The target is a four helix bundle protein.

Target sequence: MEHPSADLKERTKKFALRIIRVVRSLPPGLEGRMIGKQLLRSGTSVAANYRAVCRARSRPEFLAKLAIVIEKADETAFWLELLTDAGLIAEAKLKDLQSEANQLVAIFNASRTTAKKGVHSTINNQKSTIPDKKAS

Starting minibinder: NDDEPSPNDAGLPPEEKRRRRLLRQLSRAEDDFADAQAEWLAALVMAKKNAQAGTKKVVKAIEEAIEKNQEVEKKLQRVLEVMIALG

The predicted pose of the binder on its target:
Amino acid sequence: MEHPSADLKERTKKFALRIIRVVRSLPPGLEGRMIGKQLLRSGTSVAANYRAVCRARSRPEFLAKLAIVIEKADETAFWLELLTDAGLIAEAKLKDLQSEANQLVAIFNASRTTAKKGVHSTINNQKSTIPDKKAS
Amino acid sequence: NDDEPSPNDAGLPPEEKRRRRLLRQLSRAEDDFADAQAEWLAALVMAKKNAQAGTKKVVKAIEEAIEKNQEVEKKLQRVLEVMIALG
Repeated sequence: MEHPSADLKERTKKFALRIIRVVRSLPPGLEGRMIGKQLLRSGTSVAANYRAVCRARSRPEFLAKLAIVIEKADETAFWLELLTDAGLIAEAKLKDLQSEANQLVAIFNASRTTAKKGVHSTINNQKSTIPDKKAS
Repeated sequence: NDDEPSPNDAGLPPEEKRRRRLLRQLSRAEDDFADAQAEWLAALVMAKKNAQAGTKKVVKAIEEAIEKNQEVEKKLQRVLEVMIALG
């Protein structure tokens, strides 16, 4: 369908692997273990649930799984911020990963908006190879 | 409550009564989800403040944030259940 979805499968996989590496690098200690555990769960859940989005068999299922992906990506961004705020890892070291988390949130929100719009006019948009009413 | 037909639905076919009931449930579930997200955000703000200040309260704040996130997941699951029921 969209080649962005295939790109996003690989992108979310790489994101999850980067999260795993960050968790492995955390210093010993209670705060690091608590945050690291949450970060590992949320970060890998982004990739896993995006696979579920790709396999959705209905629009309600697609929107439902996409909502999970968005929530997990946003959660991951927050745990990354907390790691740097707690001094457990340098902010500069996580800046690119944090930016990637925020970008994924934005991408998936845009996908959700497009899918919700399709609920209102799916048949009409599918009849034309090129949507004539897109002003751009 | 949300499972009961509204009096305003009295003249509608049974399928439409069910659909309107589910839409009311969805609205309630979405509100509950938004409330949980707000509580989650508030807990994260407190955790970040305590982490930045280096206070001993940071562990309790992280625990609270984890608990609030569990509520977010629960409320999201409810939204998803109603959405699937709507088809």

Every structure and outcome here reflects how a prediction model sees the interface, not a laboratory measurement.

## Trial 1: Gln52 to Lys

Problem: Would changing the binder's Gln52 to Lys hurt its grip on the target?

Solution: Yes, predicted binding is weaker than for the starting design, our first reference. Gln52, in helix 1, rests against the target's Asp85 and hydrogen-bonds to it. Lysine hardly reaches that residue, and binder Leu44 loses contact with target Trp79. An opposite charge seems a poor trade for a well-placed hydrogen bond.

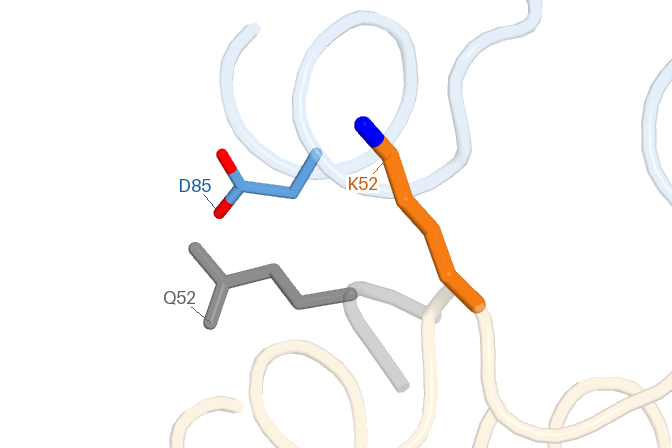
Gln52 to Lys beside target Asp85, with the old side chain gray, the new one orange and the target's residues blue. These views use one predicted model apiece and draw its polar contacts as dashes; a bond that most other predictions lack is treated as absent in the text.

## Trial 2: Trp40 to Tyr

Problem: Is binding better after Trp40 to Tyr, or not?

Solution: It is predicted to be far worse. In the reference, Trp40 on helix 1 lies against the target's Glu75 and Phe78; with tyrosine, the binder cannot be placed reliably. The smaller ring probably cannot cover the same surface.

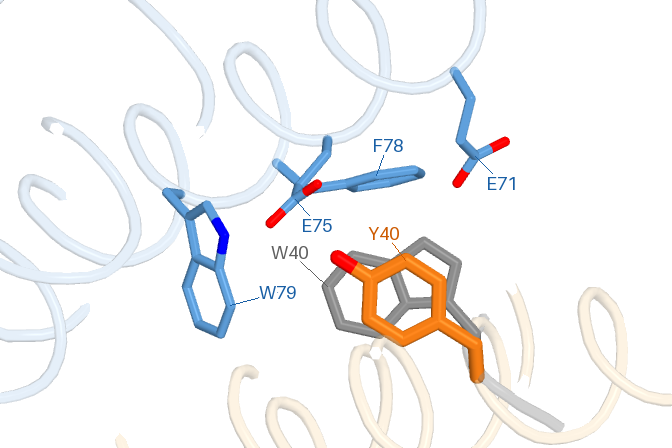
Trp40 to Tyr, overlaid on the reference pose, with target Glu71, Glu75, Phe78 and Trp79.

## Trial 3: Ala51 to Glu

Problem: What is Ala51 to Glu likely to do to binding?

Solution: It is expected to diminish it sharply. Ala51 in helix 1 nestles against the target's Asp85 and Ala86, and the variant yields no convincing complex. Glutamate plausibly crowds this spot while bringing a negative charge up to Asp85.

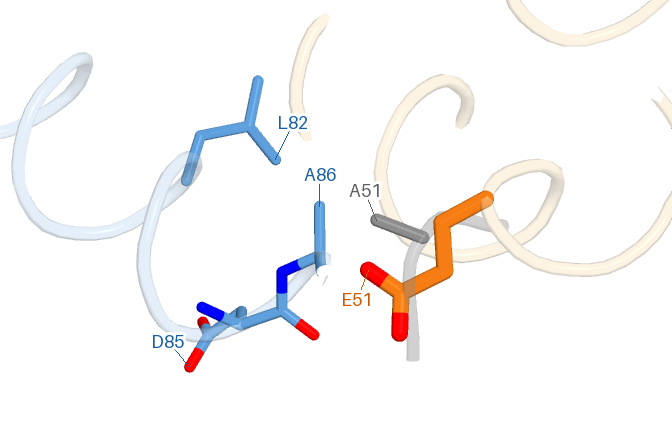
Ala51 to Glu, with target Leu82, Asp85 and Ala86.

## Trial 4: Ile66 to Met

Problem: How does Ile66 to Met affect recognition of the target?

Solution: Predicted recognition suffers badly. Ile66, on helix 2, sits against the target's Gln38 and Trp79, whereas methionine leaves the binder's placement uncertain. Both are hydrophobic, which suggests that isoleucine's compact, branched shape matters too.

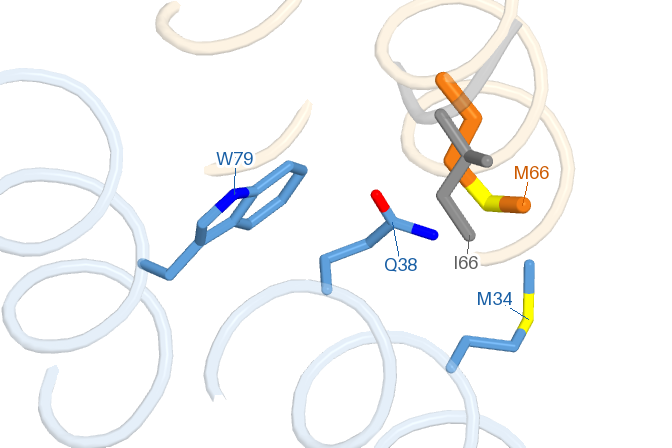
Ile66 to Met, with target Met34, Gln38 and Trp79.

## Trial 5: Ile66 to His

Problem: Would Ile66 to His loosen the binder's hold?

Solution: Yes, modelled binding is far weaker. No dependable arrangement emerges, so there are no new contacts to inspect. A flat, polar ring is presumably a poor substitute for isoleucine against the target's Gln38 and Trp79.

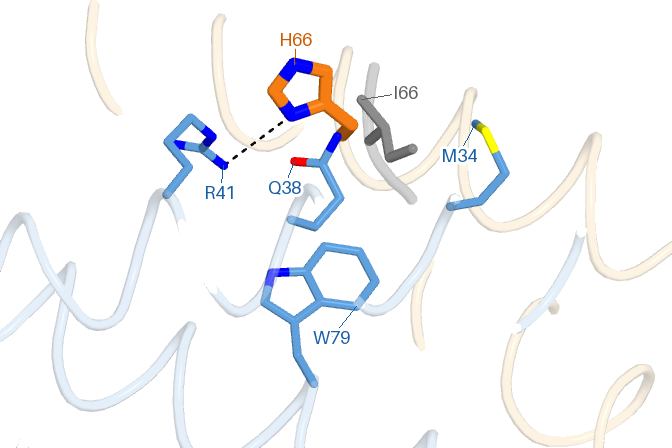
Ile66 to His, with target Met34, Gln38, Arg41 and Trp79.

## Trial 6: Gly87 to Tyr

Problem: Does Gly87 to Tyr make binding better, or not?

Solution: Not better; the prediction is about the same. Gly87, in the loop that ends the binder, only grazes the target's Pro60. Tyrosine settles against it, but binder Gln37 loses its hydrogen bond to target Glu71, and binder Leu76 parts from target Ile68. The gain and losses may cancel, and glycine stays.

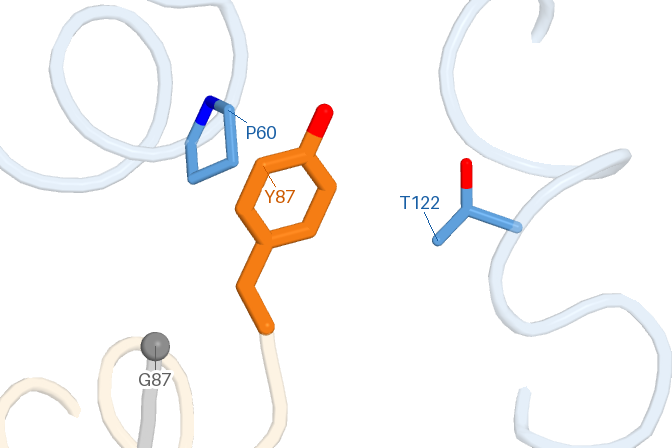
Gly87 to Tyr, with target Pro60 and Thr122.

## Trial 7: Val58 to His

Problem: What should we expect from Val58 to His?

Solution: Weaker predicted binding. Val58 in helix 2 leans on the target's Glu31, and histidine keeps that contact while adding a hydrogen bond. Elsewhere, binder Gln52 loses its hydrogen bond and packing with target Asp85. These changes do not clearly explain the decline.

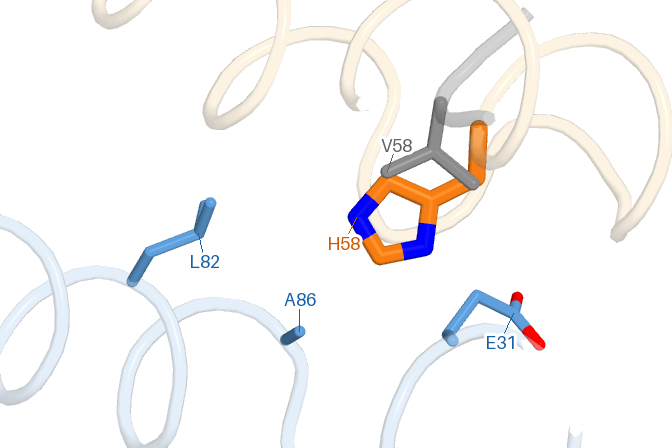
Val58 to His, with target Glu31, Leu82 and Ala86.

## Trial 8: Gln37 to Lys

Problem: What effect does Gln37 to Lys have on recognition?

Solution: Computed recognition improves greatly. Gln37 in helix 1 hydrogen-bonds to the target's Glu71, while lysine forms salt bridges with both Glu71 and Asp74. Bringing a positive charge to this acidic patch probably outweighs the lost contact between binder Leu76 and target Ala67. This variant becomes the reference.

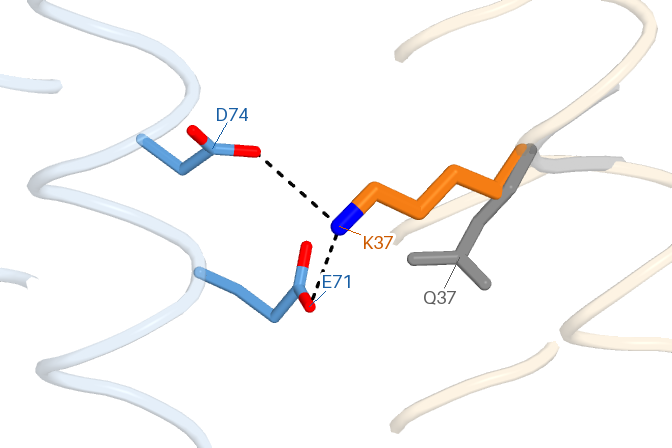
Gln37 to Lys, with the old binder overlaid on the new pose, beside target Glu71 and Asp74.

## Trial 9: Ser6 to Asp

Problem: Would Ser6 to Asp hurt the binder's grip?

Solution: No, binding is expected to hold steady. Neither residue makes lasting contact with the target from this loop, so the added charge seems to have little to act on. The substitution is not kept.

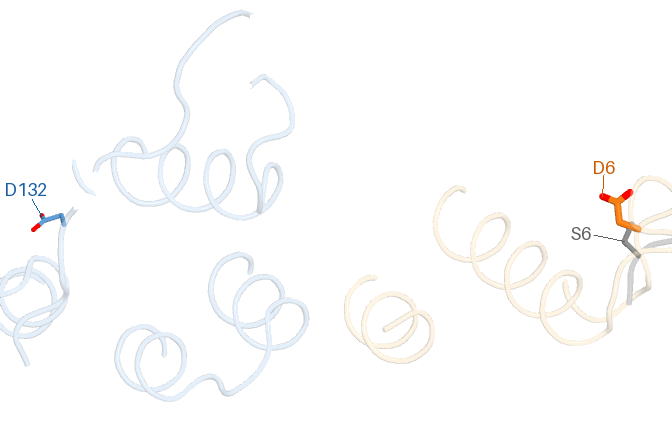
Ser6 to Asp, with target Asp132.

## Trial 10: Glu30 to Lys

Problem: Is binding better after Glu30 to Lys, or not?

Solution: It is essentially unchanged in the prediction. This helix 1 position has no consistent target partner with either charge. Binder Ile84 picks up a contact with target Ala64, to no evident benefit, and the reference stands.

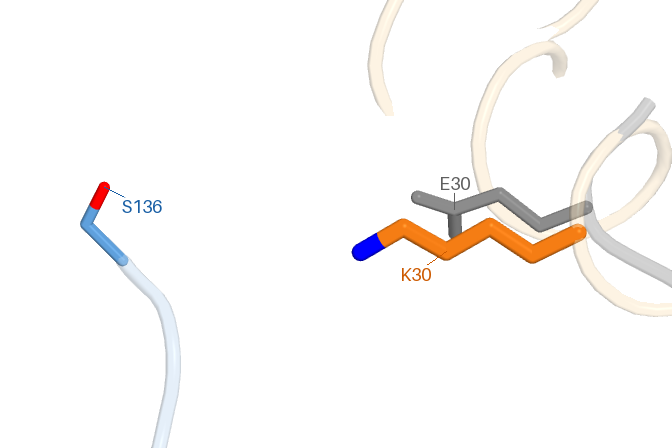
Glu30 to Lys, with target Ser136.

## Trial 11: Val58 to Arg

Problem: What is Val58 to Arg likely to do to binding?

Solution: Next to nothing, the model predicts. Arginine retains valine's packing against target Glu31 and adds a salt bridge. Meanwhile, binder Ala51 separates from target Ala86, and binder Gln52 from target Asp85. Histidine also cost the Gln52 contacts; perhaps a salt bridge compensates better than its hydrogen bond, though the references differ. Val58 stays.

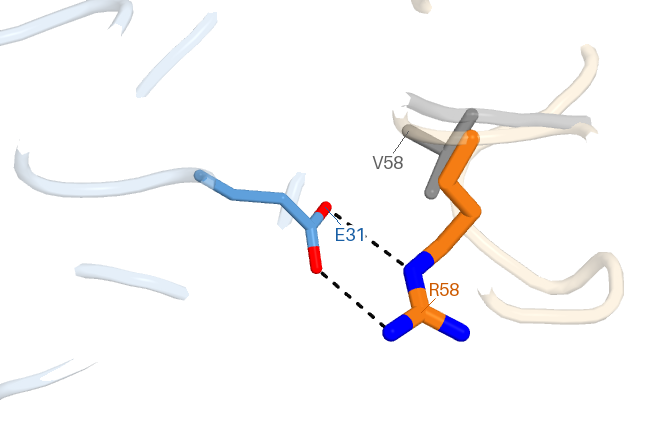
Val58 to Arg beside target Glu31.

## Trial 12: Ile66 to Asn

Problem: How well does the binder recognise the target after Ile66 to Asn?

Solution: Much less well, as modelled. In this reference, Ile66 touches the target's Met34, Gln38 and Trp79. Asparagine keeps only Gln38, adding a hydrogen bond to it. Binder Ala65 also leaves target Trp79, and binder Gln52 loses its hydrogen bond to target Asp85. Alongside methionine and histidine, this points to a site needing both hydrophobicity and a particular shape.

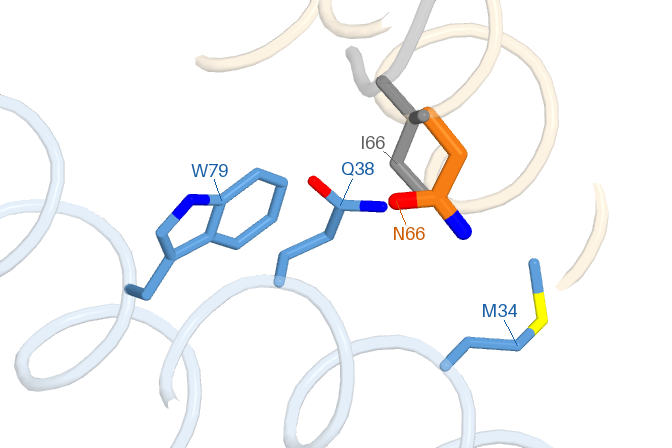
Ile66 to Asn, with target Met34, Gln38 and Trp79.

## Trial 13: Leu44 to Arg

Problem: Would Leu44 to Arg weaken the binder's hold?

Solution: No, it is predicted to improve it. Leu44 in helix 1 lies against the target's Phe78 and Trp79. Arginine gives up Trp79, keeps Phe78 and takes over the salt bridge to target Asp74 from binder Lys37. Its long chain and charged tip seem suited to an aromatic surface bordered by acid.

Packing shifts elsewhere too: binder Lys48 moves from target Asp85 to Phe78, which binder Leu41 leaves, while binder Ile62 gains target Leu82 and binder Leu76 regains target Ala67. The new reference carries Lys37 and Arg44.

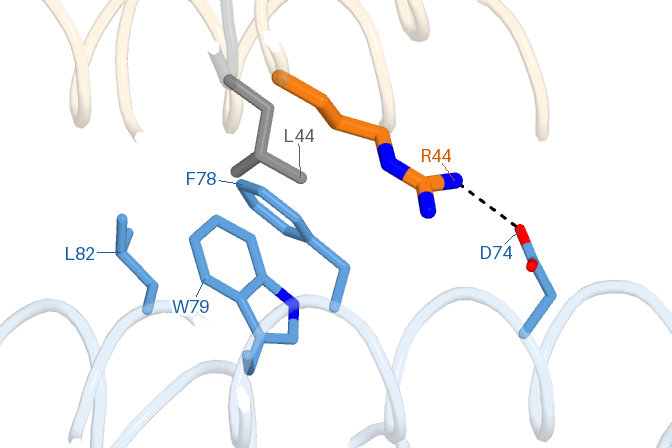
Leu44 to Arg, with target Asp74, Phe78, Trp79 and Leu82.

## Trial 14: Lys37 to Arg

Problem: Does Lys37 to Arg give better binding, or not?

Solution: Not better; computed binding is about level. Arginine preserves lysine's packing and salt bridge with target Glu71 and also bridges to Asp74. Since binder Arg44 already pairs with Asp74, another partner may add little. Lys37 remains.

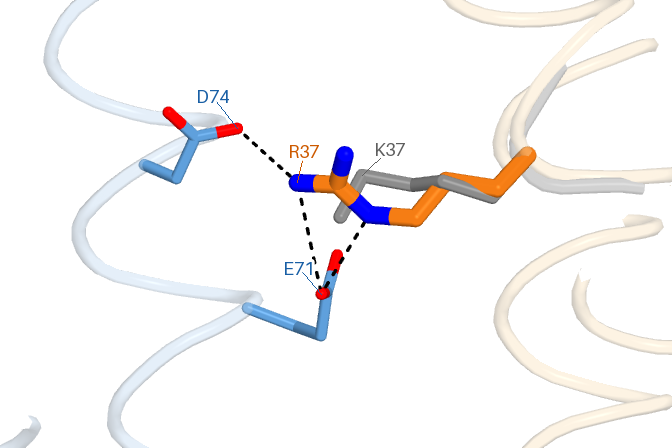
Lys37 to Arg, with target Glu71 and Asp74.

## Trial 15: Glu73 to His

Problem: What is the likely effect of Glu73 to His?

Solution: Little change in predicted binding. Glu73 on helix 2 forms salt bridges with the target's Arg41 and Lys72 but sits near the like-charged Glu75. Histidine instead rests against the target's Glu71 and Lys72 and hydrogen-bonds to Glu75, with some packing rearranged elsewhere. Losing attraction and repulsion together may be an even trade. The reference keeps Glu73.

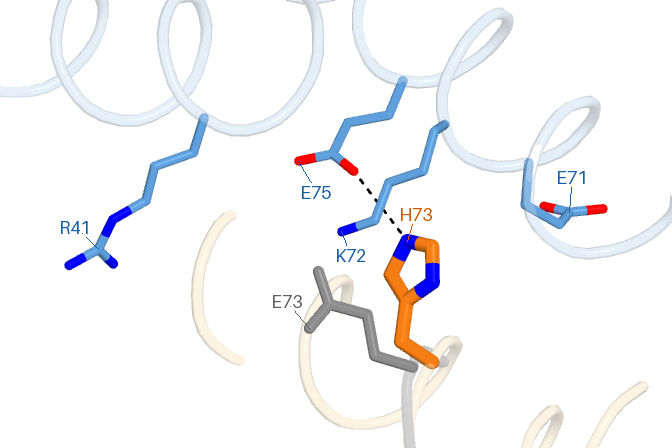
Glu73 to His, with target Arg41, Glu71, Lys72 and Glu75.

## Trial 16: Lys37 to Gln

Problem: What happens to recognition on changing Lys37 to Gln?

Solution: Predicted recognition looks essentially the same. Glutamine loses the salt bridge and only brushes target Glu71, and binder Phe33 also slips off that residue. Lysine's large advantage in trial 8 has vanished, possibly because Arg44 now supplies the positive charge at target Asp74. A substitution's value can depend on its neighbours. The reference is unchanged.

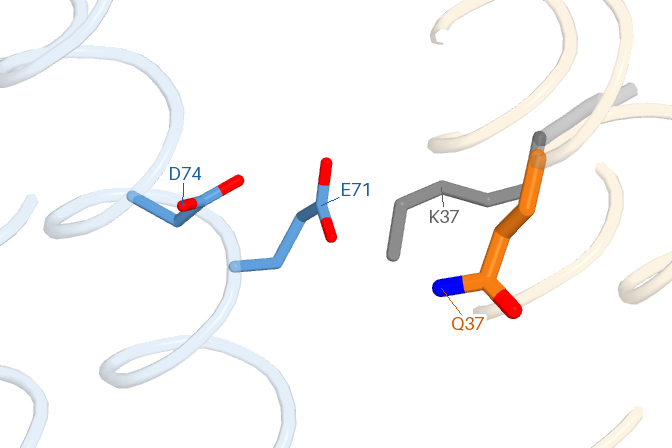
Lys37 to Gln, with target Glu71 and Asp74.

## What this target wants

The best design overall carries Gln37 to Lys and Leu44 to Arg. It ranks far above the start, with a confidently predicted interface.

Final sequence: NDDEPSPNDAGLPPEEKRRRRLLRQLSRAEDDFADAKAEWLAARVMAKKNAQAGTKKVVKAIEEAIEKNQEVEKKLQRVLEVMIALG

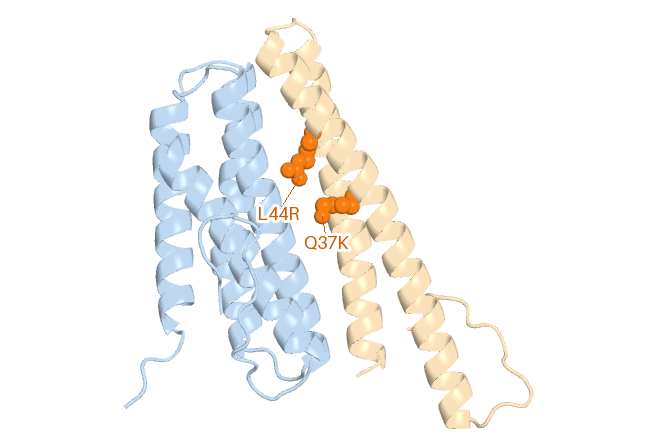
The final complex, with the target pale blue, the binder pale orange and the substituted Lys37 and Arg44 side chains as orange spheres.

The predictions favor positive charge on the binder's helix 1, facing the target's acidic residues. Lys37 pairs with Glu71, Arg44 with Asp74, and Lys48 with Glu81 and Asp85. Once Arg44 is present, position 37 accepts lysine, arginine or glutamine about equally.

They also favor well-fitted packing: a broad tryptophan at binder position 40 against target Glu75, Phe78 and Trp79, and a branched isoleucine at 66 against target Gln38 and Trp79. Along helix 2, Val59, Ile62, Leu76, Leu80 and Met83 add hydrophobic contact, though no trial tests them. Near target Asp85, the preferred binder residues are a small alanine at 51 and a neutral glutamine at 52.

The predictions argue against tyrosine at 40, glutamate at 51, lysine at 52, histidine at 58, and methionine, histidine or asparagine at 66. The substitutions tried at binder positions 6, 30, 73 and 87 make little difference.